# Nanobody changes against an iron-sulfur cluster assembly accessory protein

The binder covers a patch of beta strands and adjoining loops on an iron-sulfur cluster assembly accessory protein from Fulvivirga sediminis. All structures and outcomes here are model predictions, untested by experiment.

Target, possibly one domain of the protein: MDGLVPVTLTPKAVEEVKNIMTNKNIPEGYSLRIGIKGAGGCAGFTYMLGFDQKKDNDLEYKQDGIPVLVQKRETMYLLGLEVDFYEGADARGFTFVKTGENVPQ

Starting nanobody: QVQLQESGGGLVQPGGSLRLSCAASGSISSFNIMGWYRQTPGNQRELVATISSGGTTEYADSLKGRFTISRENAENTVYLQMNSLKPEDTAIYYCKYLEKILLFAYMEYWGQGTQVTVSS

In silico complex, binder last:
């Protein structure tokens, strides 16, 4: 799917990814990987992120200068995911929110 | 799997007070952060206040002193006491819930919002 962008990053998330890539010894050629941990479906998975090299089964795209990787088979689980960065007194880290989730029924 | 139910919004005169509440239900973690954000038409959602399950609070600088956030951990409910309300406080107020999923990552949930209107 040309032009598919399952996961978007906010400006705060982009800023923190750049900070990590600069300050945490991430090798040249590594990209931001966003994915899931677990089997998927309602049995339970969590979102995860890390840094990795591109593999044959990856979708790759750039967002504000950040190369992002998503496994092609995981794209359905990640559609509409927004990654932000939270920084508060008690907690610091990336946040995941699905666009359109938490709409009441 | 967290659902948020906001209440307490409405119409109030300038100088008046309102108390918002937001109850979280479902699979509630022992560590979480709850808070309030507000949004006016054509503008980005802005921070009002947050409170962690440990009781640590943060406020938007302009609102400190007029608004107070508190929570009841046993009921997973957060409250926003809004005093000395001004017309510029008119907005949709949204509850947010952050649940830790990894060492440095959180799942973010939002309520539907409750309208606060401050008008003479």
């Amino acid at each position: 799917m040309d032009g598919l962008v399952p996961v978007t990053l906010t400006p705060k998330a982009v800023e923190e990814v750049k900070n990590i890539m600069t300050n945490k010894n991430i090798p040249e050629g590594y990209s931001l990987r966003i994915g899931i941990k677990g089997a998927g479906g309602c049995a339970g998975f969590t979102y995860m992120l890390g840094f990795d090299q591109k593999k044959d089964n990856d979708l790759e795209y750039k967002q504000d200068g950040i190369p992002v990787l998503v496994q092609k088979r995981e794209t359905m689980y990640l559609l509409g995911l927004e990654v932000d960065f939270y920084e508060g007194a008690d907690a610091r880290g990336f946040t995941f929110v699905k666009t359109g989730e938490n709409v009441p029924q | 799997q967290v659902q948020l139910q906001e209440s307490g919004g409405g119409l109030v005169q300038p100088g008046g007070s309102l108390r918002l509440s937001c109850a979280a239900s479902g699979s509630i973690s022992s560590f979480n952060i709850m808070g309030w954000y507000r949004q006016t038409p054509g503008n980005q959602r802005e921070l009002v206040a947050t409170i962690s399950s440990g009781g640590t609070t943060e406020y938007a600088d302009s609102l400190k002193g007029r608004f107070t956030i508190s929570r009841e951990n046993a009921e997973n409910t957060v409250y926003l006491q809004m005093n000395s309300l001004k017309p510029e406080d008119t907005a949709i107020y949204y509850c947010k819930y952050l649940e830790k999923i990894l060492l440095f990552a959180y799942m973010e949930y939002w309520g539907q919002g409750t309208q606060v209107t401050v008008s003479s």

Numbering runs sequentially along each chain, without an antibody scheme. Residues belong to the binder unless marked as the target's. Each mutant is built on the current lead, initially the starting nanobody, and compared with it.

## 1. I101Y/Y109D

Is I101Y/Y109D predicted to lose or gain affinity relative to the current lead?

Result: It loses a great deal in the model. I101 in CDR3 rests against target Y47 and F96, while Y109 has no steady contact. Tyrosine may crowd that aromatic patch, but the mutant cannot be placed reliably, and either change could be responsible.

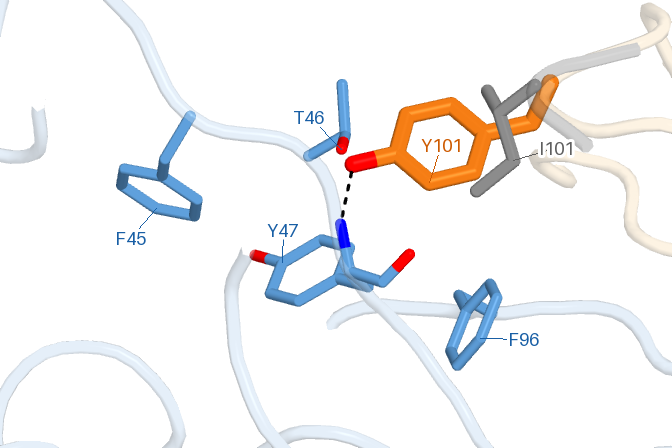
I101Y near target Y47 and F96, with the old side chain gray, the new one orange and target residues blue. Only one of the repeated predictions is pictured each time, with dashes for its possible hydrogen bonds; the text goes by what most predictions agree on, which may be fewer bonds.

## 2. T56H/Y109S

Does T56H/Y109S reduce predicted affinity?

Result: Yes, sharply. T56 in CDR2 hydrogen-bonds to target D90, and histidine may fit poorly there. However, no dependable pose emerges, and both mutants so far also remove Y109, which could matter without touching the target.

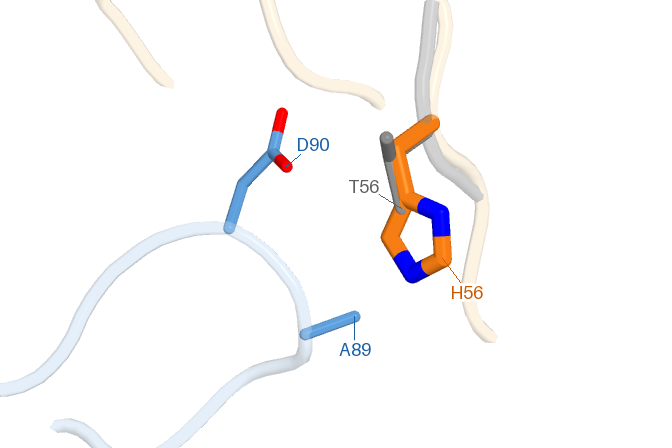
T56H, overlaid on the earlier design's pose, near target A89 and D90.

## 3. F31H/Y106I

How does F31H/Y106I stack up against the current lead on modelled binding?

Result: Far behind it. F31 in CDR1 grazes target D90 and A91. Y106 in CDR3 lies against target A91, G93 and T95, and its backbone pairs with target F94 and F96. Losing that ring is a plausible cause, though the paired changes and uncertain pose leave this open.

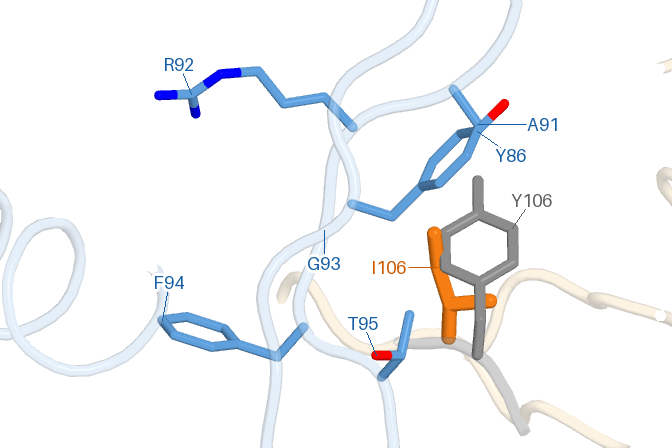
Y106I near target A91, G93 and T95.

## 4. I33F/T56S

Does I33F/T56S undermine the current lead's predicted binding?

Result: Yes, it does. I33 in CDR1 lightly touches target Y86 and A91, where phenylalanine may be too bulky. Serine keeps the hydroxyl of T56 but drops its methyl group. The model settles on no pose that could separate these effects.

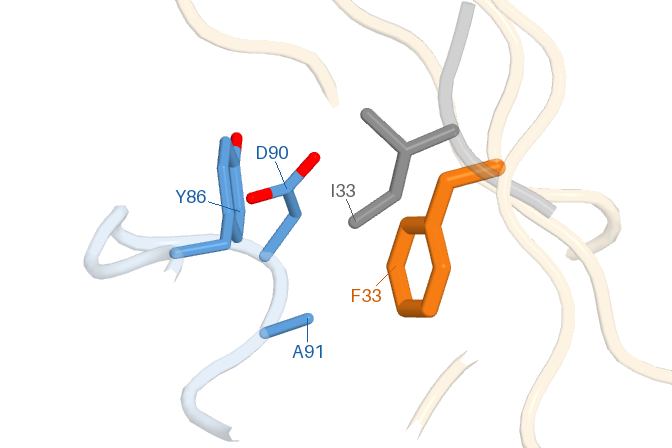
I33F near target Y86, D90 and A91.

## 5. F104Y/Y106K

How is F104Y/Y106K expected to bind compared with the current lead?

Result: Much more weakly, in the model. Both original CDR3 residues form backbone hydrogen bonds with target F94. The mutant has no reliable placement, but a flexible, charged lysine seems a poor substitute for the ring at 106. The added hydroxyl at 104 may also contribute.

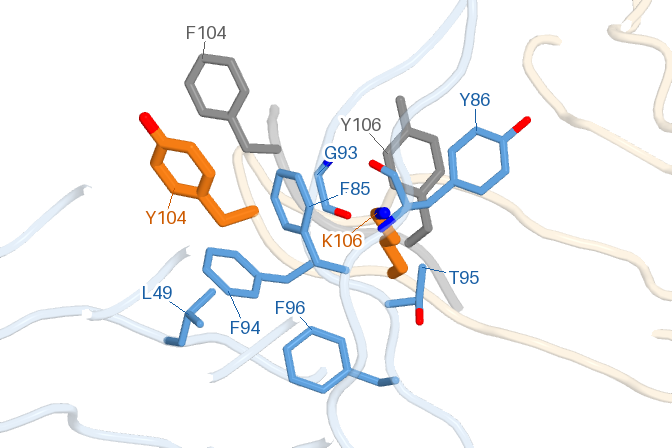
F104Y/Y106K, overlaid on the earlier design's pose, near target G93, F94, T95 and F96.

## 6. S52D

Does S52D lose or gain predicted affinity?

Result: It is predicted to lose heavily. S52 in CDR2 hydrogen-bonds to target D90. Aspartate replaces that donor with a negative charge beside another, so repulsion is the likely reason, although the mutant's pose is unresolved.

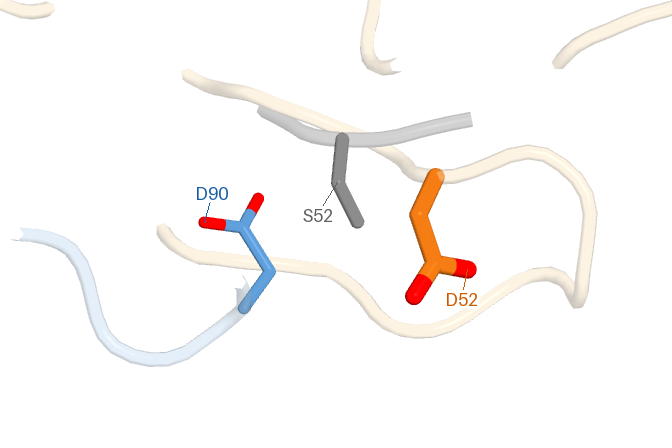
S52D beside target D90.

## 7. T50A/Y106N

Does T50A/Y106N reduce computed affinity?

Result: Yes, it seems to fall steeply. T50 in CDR2 only brushes target Y86, whereas Y106 is central to the interface. Another mutant without a ring at 106 yields no trustworthy pose, which is suggestive, though each carries a second change.

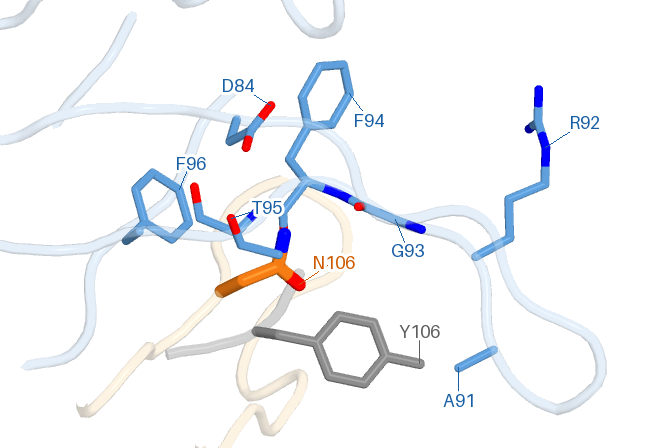
Y106N, overlaid on the earlier design's pose, near target A91, G93 and T95.

## 8. Y106F/M107E

How does Y106F/M107E compare with the current lead on predicted binding?

Result: Roughly level, so it is not kept. F106 retains the backbone pairing and the contacts with target G93 and T95, but not A91, suggesting that the hydroxyl is dispensable. M107 touches target Y47 and F96, while E107 reaches only Y47.

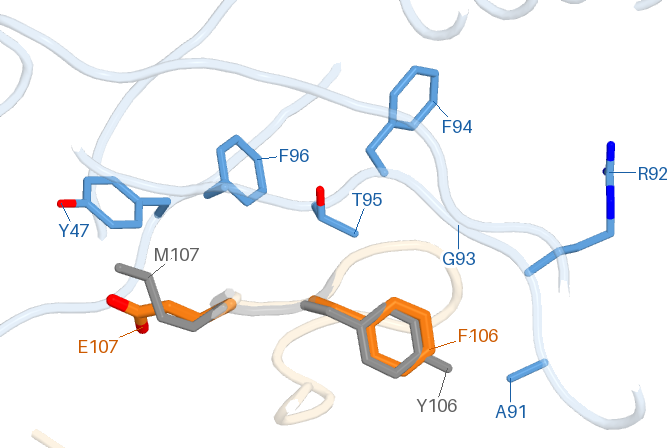
Y106F/M107E near target Y47, G93, F94, T95 and F96.

## 9. G54R

Does G54R undermine the current lead's modelled binding?

Result: No, it builds on it and becomes the current lead. G54 in CDR2 has no steady contact, but arginine forms a salt bridge with target D90, and T56 now also touches target A89. Charge pairing probably explains the gain, mirroring S52D.

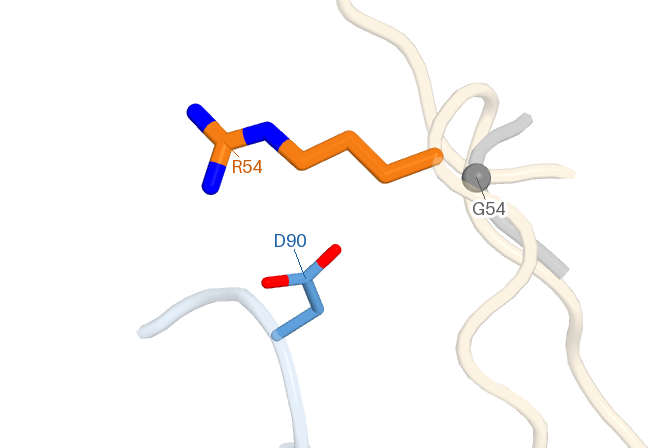
G54R beside target D90.

## 10. Y106F

How is Y106F expected to bind compared with the current lead?

Result: About equally in the model, so the lead stays. Phenylalanine keeps the backbone pairing and the contact with target G93 but loses target A91. Packing by I33, S52 and T56 also thins, at no apparent cost. The ring seems sufficient without its hydroxyl.

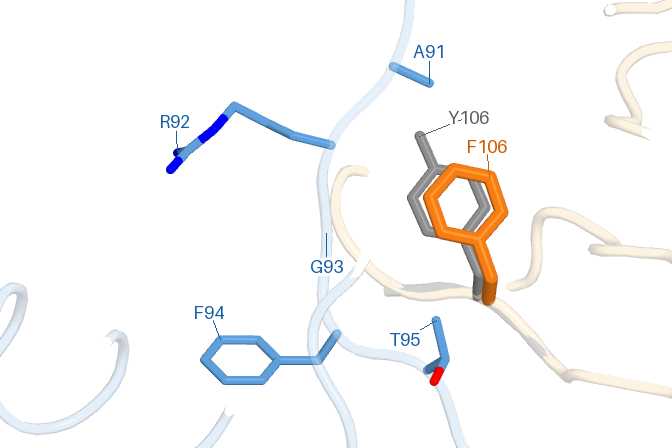
Y106F near target A91, G93 and F94.

## 11. T56I/Y106F

Is T56I/Y106F predicted to lose or gain affinity?

Result: It gains in the model, and both changes carry forward. I56 gives up the hydrogen bond to target D90 but still packs against target A89 and D90. F106 keeps the tyrosine's contacts. Since Y106F alone is neutral, T56I probably supplies the gain, perhaps through greater nonpolar surface while R54 and S52 satisfy the target's aspartate.

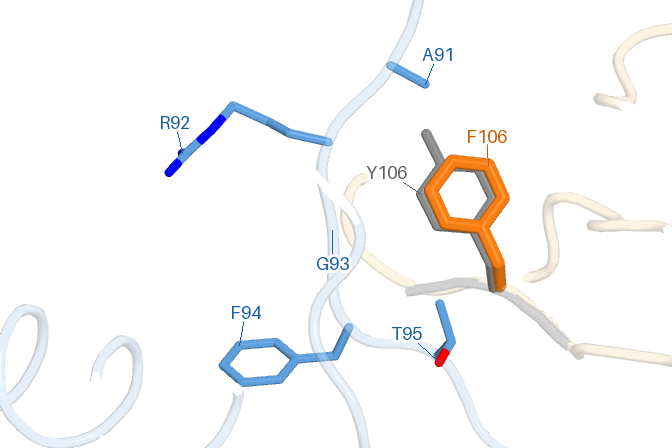
Y106F near target A91, G93 and F94.

## 12. F104N/E108V

Does F104N/E108V reduce predicted affinity?

Result: Yes, greatly. N104 keeps the backbone bond to target F94. V108 in CDR3 keeps its backbone bond to target F96 and packs against target T95 and V97. It sheds the glutamate's like-charge approach to target D84, but also its hydrogen bond to target T95. Either change could be costly.

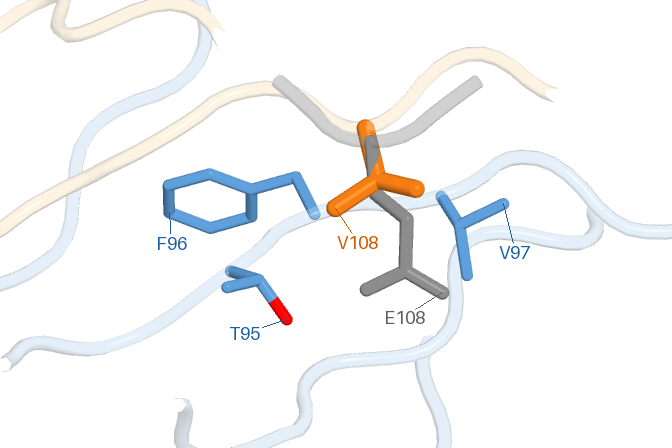
E108V near target T95, F96 and V97.

## 13. F104N

How does F104N stack up against the current lead on modelled binding?

Result: Far behind it, so this change could account for the previous loss by itself. The backbone bond to target F94 survives, and the contacts do not explain the drop. Phenylalanine may help hold CDR3 in shape.

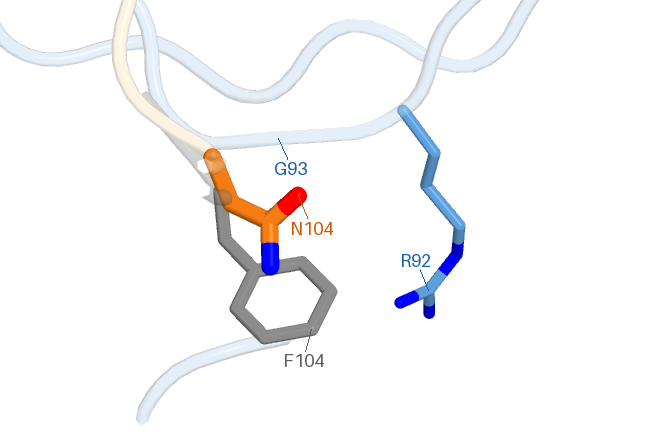
F104N near target R92 and G93.

## 14. I33R/E108S

Does I33R/E108S undermine the current lead's predicted binding?

Result: Yes, severely, and no credible pose remains. I33 now packs against target Y86, where a long, charged arginine may fit badly. Serine is probably too short to match the contacts of E108 with target T95 and V97. Their separate effects are unknown.

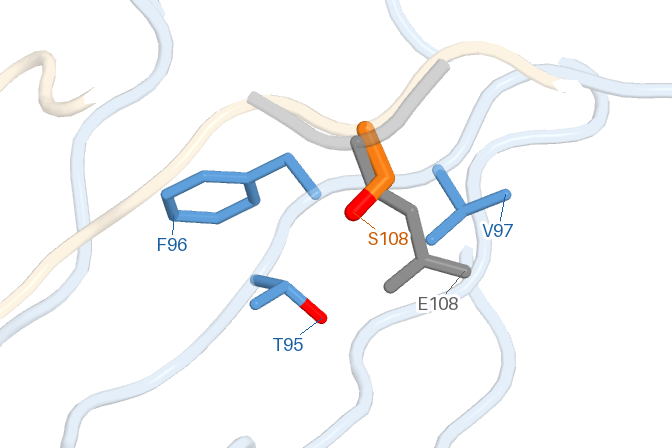
E108S near target T95, F96 and V97.

## 15. I33D

How is I33D expected to bind compared with the current lead?

Result: Far more weakly, by prediction. Aspartate puts a charge where isoleucine meets the ring of target Y86. The pose is uncertain, but together with the phenylalanine and arginine mutants, this suggests a preference for a medium-sized aliphatic side chain.

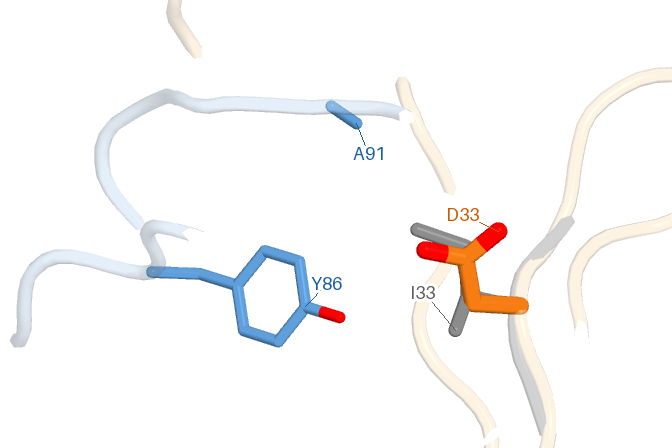
I33D, overlaid on the earlier design's pose, near target Y86 and A91.

## 16. L103E/M107E

Does L103E/M107E lose or gain computed affinity?

Result: It is predicted to gain and becomes the current lead. Position 103 in CDR3 has no steady contact before or after, and E107 keeps target Y47 while losing target F96. E108 no longer sits close to target D84, and W110 loses contact with target V103. Eased repulsion might help, but the contacts offer no clear explanation, and neither change is tried alone.

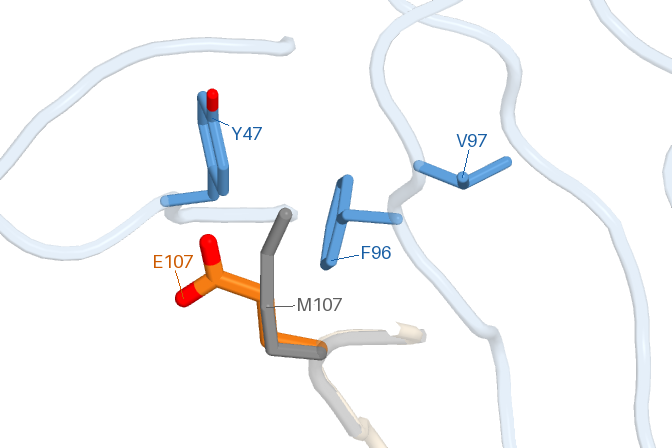
M107E near target Y47, F96 and V97.

## 17. F106L

Does F106L reduce predicted affinity?

Result: Yes, by a wide margin. Leucine keeps the backbone pairing and target G93, trading target A91 for target Y86 and T95. I33 and A105 even add contacts. A flat ring probably suits the surface over the target's glycine better than a branched chain, consistent with every replacement at 106.

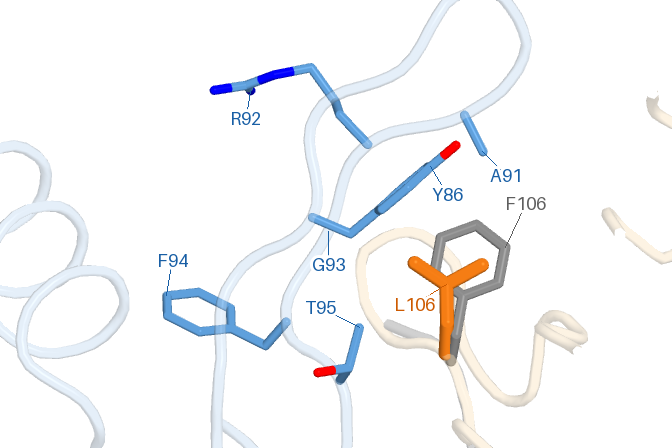
F106L near target Y86, A91, G93 and T95.

## 18. I56T/A105G

How does I56T/A105G stack up against the current lead on modelled binding?

Result: Far behind it, with no dependable pose. I56T reverses an apparently useful change against target A89 and D90. A105 in CDR3 only skims target G93, F94 and F96, but glycine may loosen the strand pairing around it. Both could contribute.

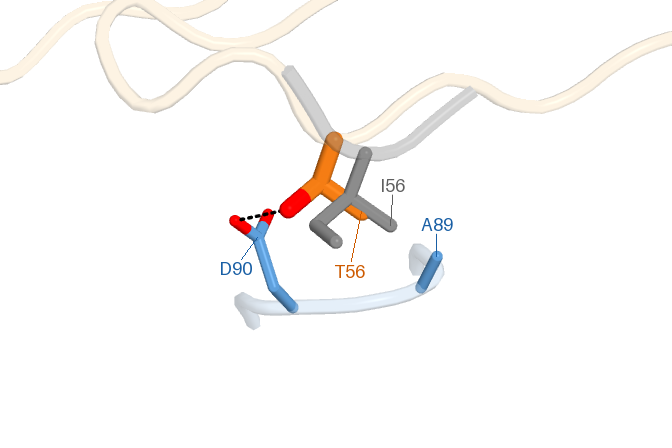
I56T near target A89 and D90.

## 19. E99N/A105L

Does E99N/A105L undermine the current lead's predicted binding?

Result: No, it improves on it, and both changes are kept. Position 99 in CDR3 has no steady contact either way, while L105 packs against target F94 and F96. F104 gains target R92, I101 loses target Y47, and E108 again nears target D84. Leucine filling space between aromatic residues is an appealing explanation, but E99N may share the credit.

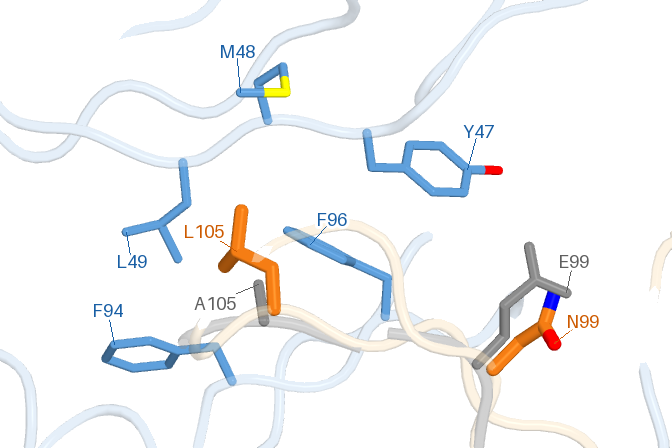
E99N/A105L, with target Y47, M48, L49, F94 and F96.

## What the target wants from a binder

The best design carries G54R/T56I/E99N/L103E/A105L/Y106F/M107E and is predicted to bind far better than the starting nanobody.

Final sequence: QVQLQESGGGLVQPGGSLRLSCAASGSISSFNIMGWYRQTPGNQRELVATISSRGITEYADSLKGRFTISRENAENTVYLQMNSLKPEDTAIYYCKYLNKILEFLFEEYWGQGTQVTVSS

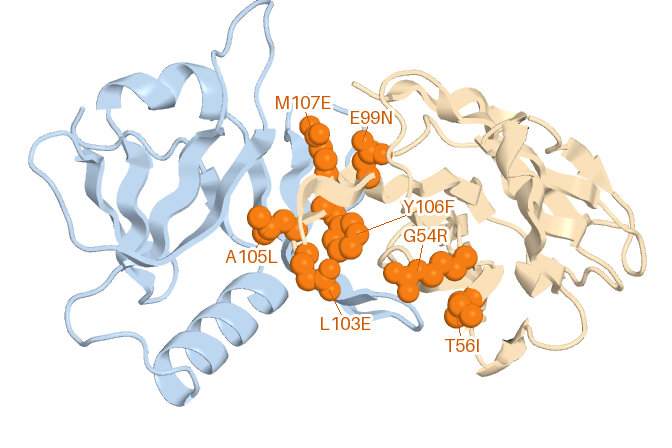
The final complex, with the target pale blue, the binder pale orange and side chains that differ from the start as orange spheres.

The predictions favor a CDR3 whose backbone at 104, 106 and 108 pairs with target F94 and F96. That pairing alone is not enough: the best designs keep phenylalanine at 104 and an aromatic ring at 106. I101 and L105 cover target F96, L102 meets target M48, and I33 and L98 meet target Y86. E108 hydrogen-bonds to target T95, though its necessity is unproven.

Around target A89 and D90, the predictions favor a small hydrogen-bond donor at 52, a positive charge at 54 and a branched nonpolar side chain at 56. They disfavor aspartate at 52 or 33, asparagine at 104 and loss of the ring at 106, even when the mutant makes more contacts.